Q: The target is a bacterial DNA polymerase beta domain protein region, and the binder is an antibody Fv.

Target sequence: MNLPELTPAQKRLVEELCRRHFVRRLALFGSFARGEGREGSDVDLLVSFLEDREPGLLGLMALQEDLGEAFGRTVDLHTPEDLSRFFRDRVVREAVDLLGLVLR

Starting binder: VH: QVQLQQSGTELKKPGASVKISCKATGYTFTGDYVEWIKQRPGHGLEWIGEINLDDGSTNYNENFKGKATFTANTSSNTVYMQLSSLTSEDSAVYYCARSSGDDPGFYWGQGTLVTVSA VL: DIVMTQSQKFMSTSVGDRVSVTCKASQNIYQELAWYQEKPGQSPKTLIYSASNRASGVPDRFTGSASGTDFTLTITNVQSEDLAEYFCQQLAYYPSTFGGGTKLEIK

Modelled complex:
Amino acid sequence: MNLPELTPAQKRLVEELCRRHFVRRLALFGSFARGEGREGSDVDLLVSFLEDREPGLLGLMALQEDLGEAFGRTVDLHTPEDLSRFFRDRVVREAVDLLGLVLR
Amino acid sequence: QVQLQQSGTELKKPGASVKISCKATGYTFTGDYVEWIKQRPGHGLEWIGEINLDDGSTNYNENFKGKATFTANTSSNTVYMQLSSLTSEDSAVYYCARSSGDDPGFYWGQGTLVTVSA
Amino acid sequence: DIVMTQSQKFMSTSVGDRVSVTCKASQNIYQELAWYQEKPGQSPKTLIYSASNRASGVPDRFTGSASGTDFTLTITNVQSEDLAEYFCQQLAYYPSTFGGGTKLEIK
């Protein structure tokens, strides 16, 4: 299954979180990006930040938790640097940009 | 065909250091990484880290920071791993490995036995 | 670090049989898993990459599959030359980690 569409309220929350945390890109990957998601599947997100605005570990965990509330699902939030080089290139190629979809 | 040839067996005393070489033959990779792996008898395999041959950048497993140091001589297609302050826990077979652009599987060197004993 | 568990340390089989070697990841590693074969006296050889893709020159009797965090290497029509230790490696996150290995004996 594809990722269920967010309500207008959820979209506004994601937009505000992205602005507040200086998010440059937010993209979906993993099972939902491939259309293979299940009701209990986590939402796997790739995030990047504006130059020199990357949060520390606690800030990243806080953003992950807040995005989970916005999506109504567990969110696994990753930066490209978190991934091994073997996996990173595949993830970057398959990721679906969510910022354009959320920010209508 | 890529072949990785490692330097020979090393017998060392505690506190010494050792430098293991890994030379690629057959053809020259571009944009390649070299991985280093430790295999102790009965303890399986540990990833030590990797070096990027294009820019010399390294990524070490935290357990090997301060223990292992990677360097490269790109003109000779050779990478090196130095192990410092050797202890008996460093006695192992050490492998280098590379991937090729067309086949993402690793091509492994033949291994280098390091034995540390008083 | 991600723990890769191969619960079967030793397996015994006969020529012509089907055998399955299992590997479990302690968290989601997606499809970033490789299988290796280490024959006695030889360095490891890649069998499977990305969980299910056979490396070049690997016979089609070797098959990789995944379900969640459970990964399986299946060998059909086992041959005497399949006497080896088989181990998995996760390649999703740093540091890369290996399973403890499974020694396959052929009767």
């Amino acid at each position: 299954m594809n990722l269920p569409e967010l309500t207008p309220a959820q979209k506004r929350l994601v937009e505000e979180l992205c602005r507040r945390h200086f998010v440059r890109r937010l993209a979906l990957f993993g099972s939902f990006a491939r259309g293979e998601g299940r009701e209990g599947s986590d939402v796997d997100l790739l995030v990047s930040f504006l130059e020199d605005r990357e949060p520390g570990l606690l800030g990243l965990m806080a953003l992950q938790e807040d995005l989970g509330e916005a999506f109504g699902r567990t969110v696994d939030l990753h930066t490209p640097e978190d991934l091994s080089r073997f996996f990173r290139d595949r993830v970057v190629r398959e990721a679906v940009d969510l910022l354009g979809l959320v920010l209508r | 065909q890529v072949q990785l040839q490692q330097s020979g067996t090393e017998l060392k005393k505690p506190g010494a250091s050792v430098k293991i070489s890994c030379k690629a033959t057959g053809y020259t990779f571009t944009g390649d990484y070299v991985e280093w792996i430790k295999q102790r008898p009965g303890h399986g395999l540990e990833w030590i880290g990797e070096i990027n041959l294009d820019d010399g950048s390294t990524n070490y497993n935290e357990n090997f920071k301060g223990k292992a140091t990677f360097t490269a001589n790109t003109s000779s297609n050779t990478v090196y791993m130095q192990l410092s302050s050797l202890t008996s826990e460093d006695s192992a077979v050490y492998y280098c490995a590379r991937s090729s652009g067309d086949d993402p599987g690793f091509y492994w060197g033949q291994g280098t036995l390091v034995t540390v004993s008083a | 670090d991600i723990v890769m568990t191969q619960s079967q340390k030793f397996m015994s089989t006969s020529v012509g049989d089907r055998v399955s070697v299992t590997c479990k990841a302690s968290q989601n590693i997606y499809q970033e898993l490789a299988w290796y074969q280490e024959k006695p006296g030889q360095s490891p050889k890649t069998l499977i990459y990305s969980a299910s893709n056979r490396a070049s020159g690997v016979p089609d009797r070797f098959t990789g599959s995944a379900s969640g965090t459970d990964f399986t290497l299946t060998i059909t029509n086992v041959q005497s030359e399949d006497l080896a230790e088989y181990f998995c490696q996760q390649l999703a996150y740093y540091p890369s980690t290996f399973g403890g290995g499974t020694k396959l004996e052929i009767k």

What is the site like?

A: It centres on a target loop running from Leu83 through Ser84, Arg85 and Phe86 to Phe87, with Phe29, Asp44, His78, Asp82 and Arg90 nearby. Target residues have no prefix, while binder residues carry H: or L: for the heavy or light chain, numbered sequentially along each. Every structure and outcome here is computed, with no assay behind it.

Q: Does L:Tyr93Phe improve recognition of the target?

A: Yes, predicted recognition improves. In CDR-L3, the tyrosine rests against His78 and Leu83. Phenylalanine keeps both and adds Asp82 and Phe87, so shedding the hydroxyl may let the ring settle better into this partly nonpolar patch. Elsewhere, the backbones of L:Tyr30 and L:Tyr94 gain hydrogen bonds to Arg90 and Asp82 respectively, while L:Ser50 loses its bond to Arg90. This design becomes the running best.

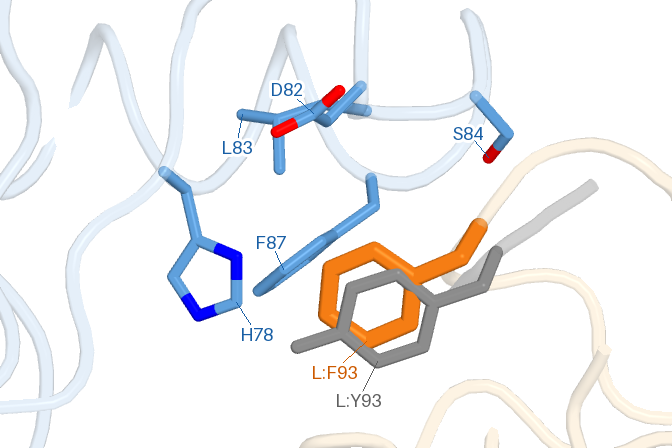
L:Tyr93Phe, with the old side chain gray, the new one orange, and target His78, Asp82, Leu83, Ser84 and Phe87 blue. Dashes in these pictures mark polar contacts in a single prediction; the text goes by what most predictions agree on, which may be fewer bonds.

Q: If the L:Phe93Lys variant were made, would it lose grip?

A: Yes, its grip is expected to loosen. Lysine only grazes His78, Asp82, Leu83 and Ser84 and misses Phe87, and the bond from L:Tyr30 to Arg90 disappears. A flexible, charged chain seems a poor substitute for the ring's broad face. Phenylalanine stays.

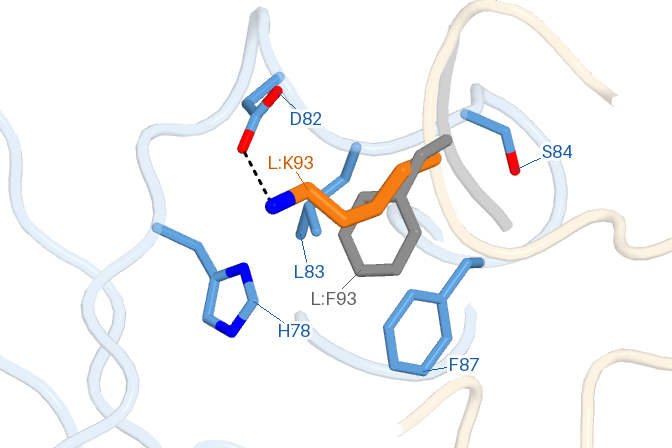
L:Phe93Lys beside target His78, Asp82, Leu83, Ser84 and Phe87.

Q: Estimate whether H:Ser100Gly improves, impairs or maintains binding.

A: It likely maintains it, by the prediction. This CDR-H3 serine only brushes Arg85, and glycine makes no lasting contact. L:Phe93 loses Phe87 and L:Tyr94 loses its backbone bond to Asp82, apparently at little cost. The replacement is not kept.

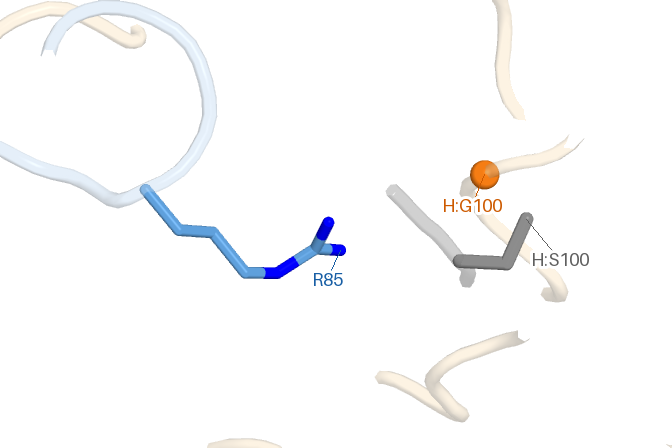
H:Ser100Gly near target Arg85.

Q: How would L:Tyr30His change the interaction?

A: It would strengthen it, according to the model. Both rings at this CDR-L1 position lie against Phe29, Asp44 and Phe87, with a backbone hydrogen bond to Arg90. Histidine actually gives up tyrosine's hydrogen bond to Asp44, so the contacts don't explain the gain, though a smaller ring may fit more easily. The replacement joins the running best.

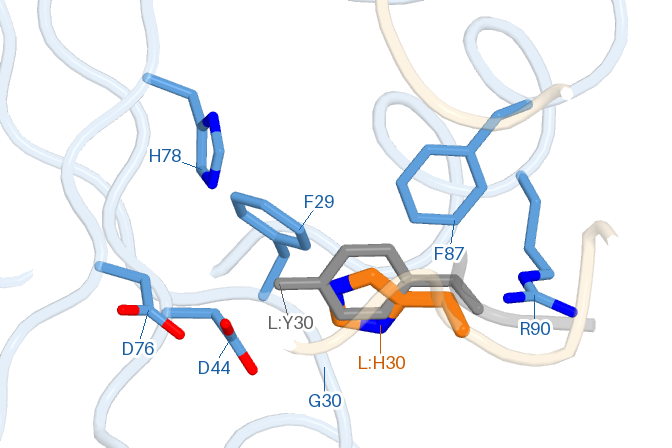
L:Tyr30His among target residues including Phe29, Asp44, Phe87 and Arg90.

Q: Does H:Gly31Asn push affinity up or down?

A: Neither direction, the prediction suggests. Neither residue makes a stable target contact from this spot in CDR-H1, so the added amide presumably has no partner. Glycine stays.

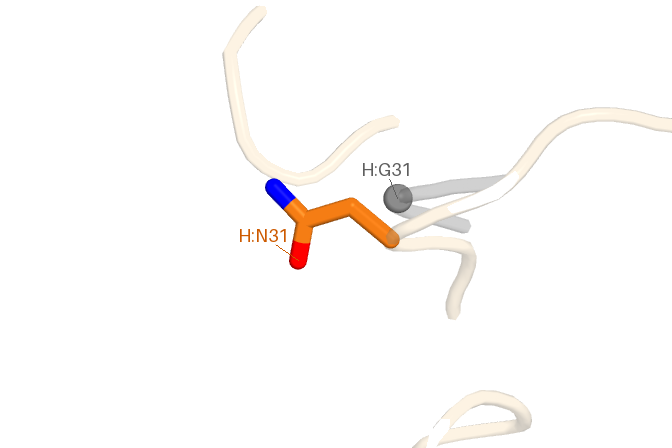
H:Gly31Asn, with no target residue close enough to draw.

Q: I'm thinking about L:Glu32Arg. Worth it?

A: Probably not; binding is predicted to fall. The CDR-L1 glutamate leans on Phe87. Arginine does too and adds a hydrogen bond to the Phe86 backbone, while L:Gln27 gains one to His78. But it also puts a positive charge near Arg90, and that repulsion plausibly outweighs both bonds. Glutamate stays.

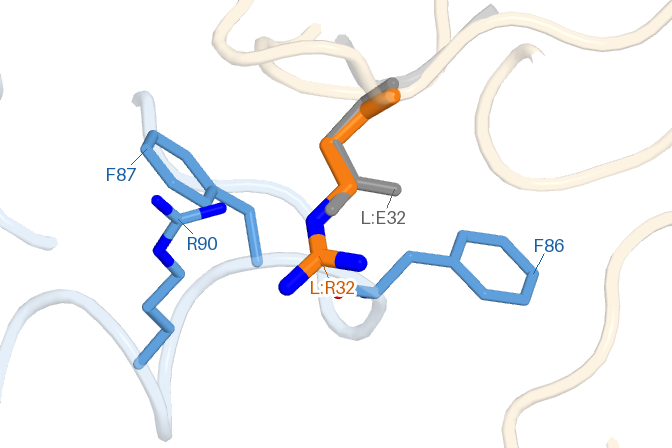
L:Glu32Arg with target Phe86, Phe87 and Arg90.

Q: Does L:Phe93Trp confer better recognition?

A: No, modelled recognition worsens. Tryptophan retains all of phenylalanine's partners and reaches Phe29 as well, so lost contacts are not the explanation. The larger ring system may sit awkwardly in a space that suits a single ring. The running best keeps phenylalanine.

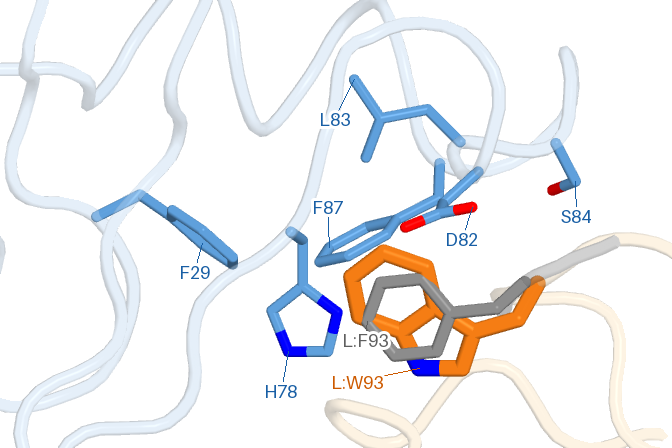
L:Phe93Trp beside target Phe29, His78, Asp82, Leu83, Ser84 and Phe87.

Q: Would an H:Ser99Thr variant lose its hold on the target?

A: No, its predicted hold stays about the same. In CDR-H3, serine skims Arg85, whereas threonine, with its extra methyl group, meets Phe86. That small nonpolar contact seems to add too little to matter, and serine remains.

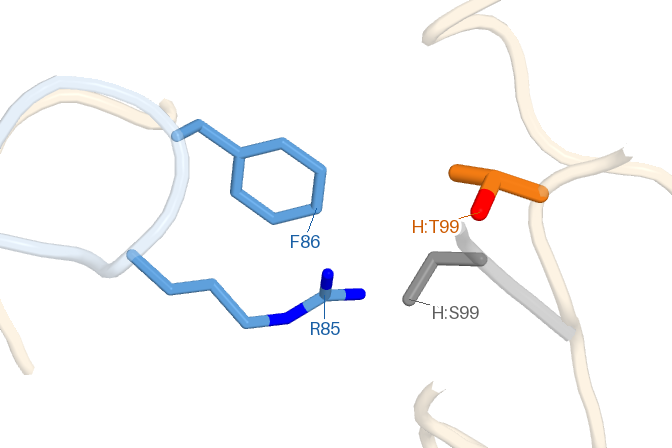
H:Ser99Thr near target Arg85 and Phe86.

Q: What is your estimate for L:Leu91Ile: improved, impaired or maintained binding?

A: Likely impaired, on the computed result. Either residue in this CDR-L3 position contacts Phe86 and hydrogen-bonds to Ser84 through its backbone, so the contacts leave the drop unexplained. Isoleucine branches closer to the backbone, which might strain the loop or alter its fit against the ring. Leucine stays.

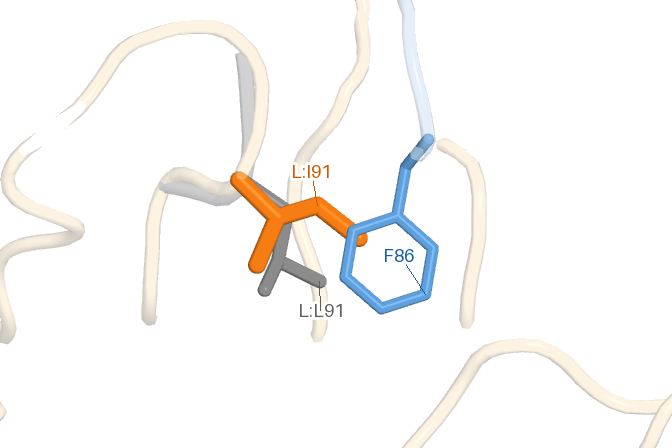
L:Leu91Ile next to target Phe86.

Q: What would H:Tyr33Pro do to the interaction?

A: It is predicted to weaken it. The CDR-H1 tyrosine lies along Arg85, and proline still touches that arginine. However, nearby H:Glu35 loses its salt bridge to Arg85 and meets Phe86 instead. Proline's constrained backbone may reshape this stretch and pull the charges apart. Tyrosine is retained.

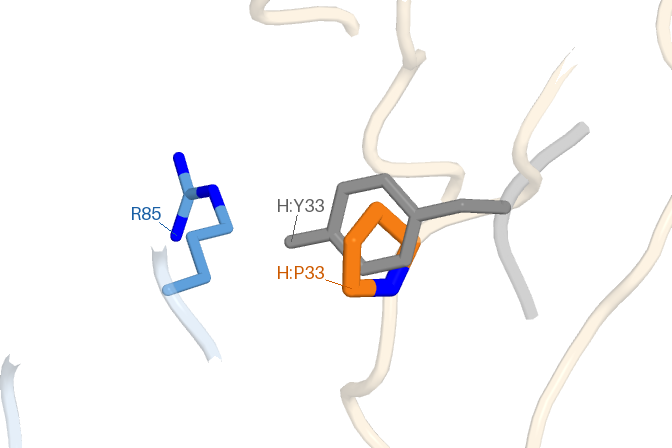
H:Tyr33Pro next to target Arg85.

Q: In your opinion, does H:Ser99Asp move affinity up or down?

A: Neither, as modelled. Aspartate turns serine's faint contact with Arg85 into a salt bridge. That arginine already pairs with H:Glu35 and H:Glu50, so another acid may only repay the cost of shedding its surrounding water. The running best is unchanged.

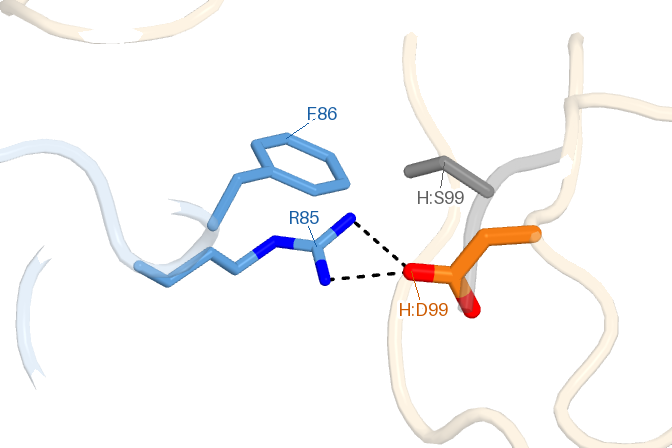
H:Ser99Asp with target Arg85 and Phe86.

Q: Would L:Tyr94Asp be worth making?

A: Probably not; predicted binding falls sharply. This CDR-L3 tyrosine covers Leu83 and Ser84 and hydrogen-bonds to the Arg85 backbone. Aspartate keeps the Ser84 contact and the backbone bond to Asp82, but loses Leu83 and the bond to Arg85. It likely lacks the reach and nonpolar surface, and its charge may be unwelcome near Glu81 and Asp82. Tyrosine stays.

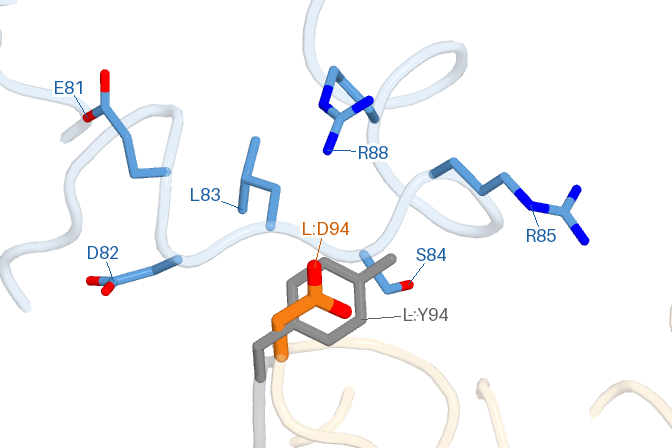
L:Tyr94Asp among target Glu81, Asp82, Leu83, Ser84, Arg85 and Arg88.

Q: Is recognition any better with H:Glu35Gln?

A: No, it is predicted to be far worse. Glutamate forms a salt bridge with Arg85, while the similarly sized but neutral glutamine has no persistent target contact. H:Glu50 loses its bridge too. H:Asp55 picks up Arg85 and H:Tyr33 gains Phe86, without making up the loss. The charge at H:Glu35 probably helps hold the arginine between the two glutamates, and the replacement is dropped.

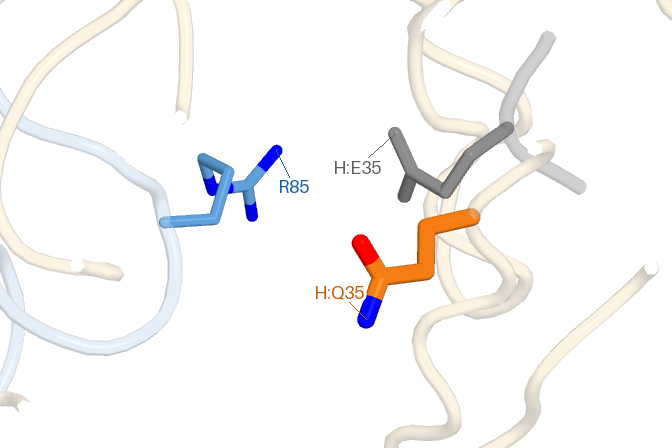
H:Glu35Gln near target Arg85.

Q: With H:Gly105Asp, would the binder lose grip?

A: No, its grip is expected to tighten. Neither glycine nor aspartate steadily touches the target from this CDR-H3 position, so the contacts offer no explanation. Aspartate might restrict the loop's flexibility, or favor the arginine-bearing site from a distance. This design becomes the running best.

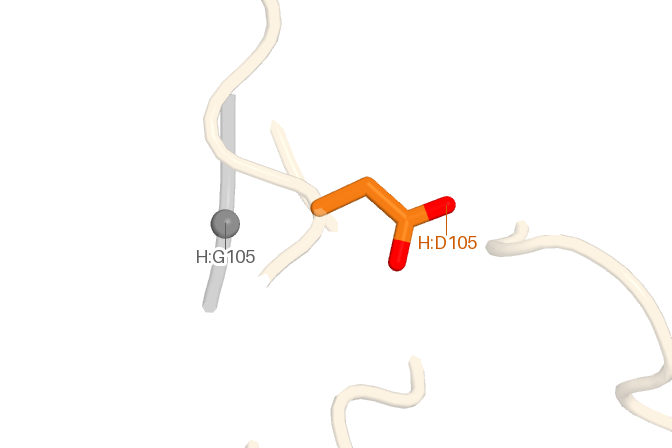
H:Gly105Asp, with no target residue near enough to show.

Q: Should H:Asp103Asn improve, impair or maintain binding?

A: The prediction is that it maintains it. Both residues make only glancing contact with Phe86, and the charge at this CDR-H3 position appears to matter little. Aspartate remains.

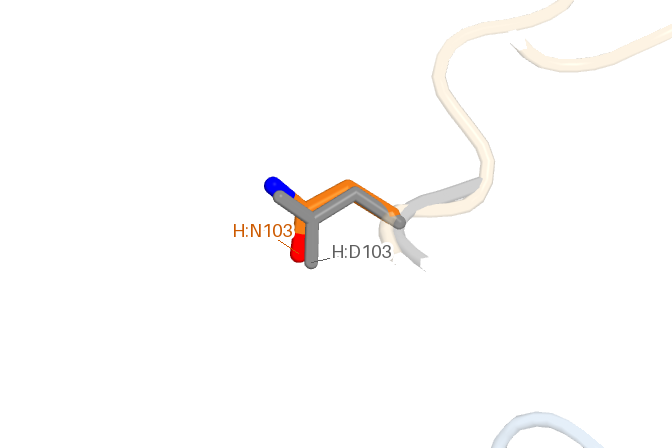
H:Asp103Asn, with no target residue within drawing range.

Q: How would L:His30Tyr alter the interaction?

A: It would weaken it greatly, the model predicts. Restoring the starting tyrosine preserves the contacts with Phe29, Asp44, Phe87 and Arg90 and recovers its hydrogen bond to Asp44. Meanwhile, L:Asn28 loses its own bond to Asp44. The longer side chain may displace that neighbor, and the result agrees with the earlier preference for histidine, which stays.

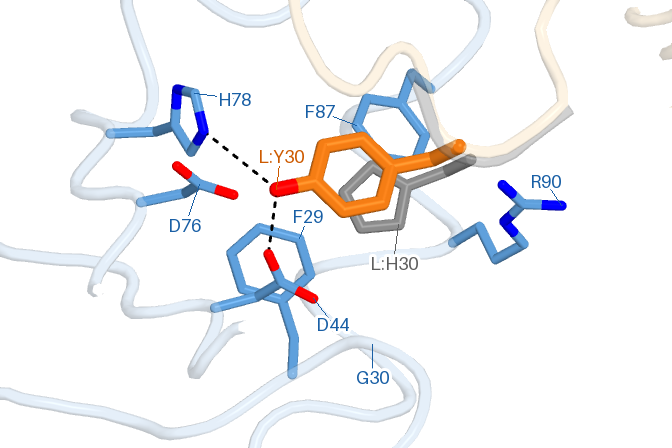
L:His30Tyr among target residues including Phe29, Asp44, Phe87 and Arg90.

Q: Which design is best overall?

A: The one carrying L:Tyr93Phe, L:Tyr30His and H:Gly105Asp. It is predicted to be far better than the start, with moderate confidence in its modelled interface.

Final binder: VH: QVQLQQSGTELKKPGASVKISCKATGYTFTGDYVEWIKQRPGHGLEWIGEINLDDGSTNYNENFKGKATFTANTSSNTVYMQLSSLTSEDSAVYYCARSSGDDPDFYWGQGTLVTVSA VL: DIVMTQSQKFMSTSVGDRVSVTCKASQNIHQELAWYQEKPGQSPKTLIYSASNRASGVPDRFTGSASGTDFTLTITNVQSEDLAEYFCQQLAFYPSTFGGGTKLEIK

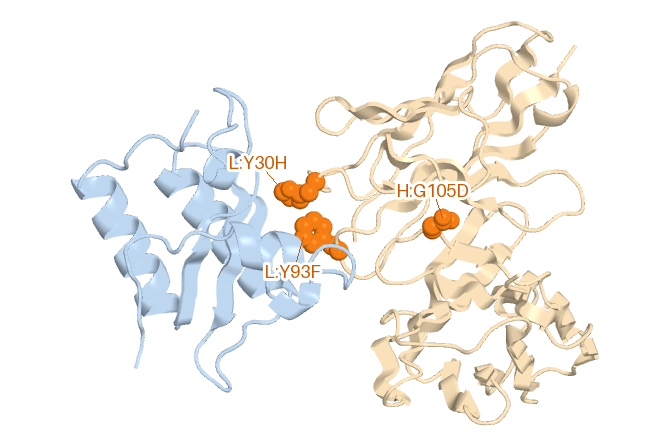
The whole final complex, with the target pale blue, the binder pale orange, and side chains that differ from the start as orange spheres.

Q: What does this target want from a binder?

A: The predictions favor acids at H:Glu35 and H:Glu50 to pair with Arg85, with H:Tyr33 alongside, and glutamate over arginine at L:Glu32, near Arg90. Phe86 is met by the nonpolar side chains of L:Leu91, H:Pro104 and H:Phe106.

On the light chain, they favor particular rings: L:Phe93 against His78, Leu83 and Phe87, the compact L:His30 beside Phe29 and Asp44, and L:Tyr94 along Leu83 to Arg85. Backbone hydrogen bonds from CDR-L3 to Asp82 and Ser84 complete that patch. H:Asp105 is also favored, despite having no lasting contact.

They argue against neutralizing H:Glu35, putting proline in place of H:Tyr33, or trading the CDR-L3 rings for charged side chains. Even the conservative L:Leu91Ile and L:Phe93Trp are disfavored, while the replacements at H:Gly31, H:Ser99, H:Ser100 and H:Asp103 change little. An added contact alone does not ensure better predicted binding, since size and charge apparently have to suit the surroundings too.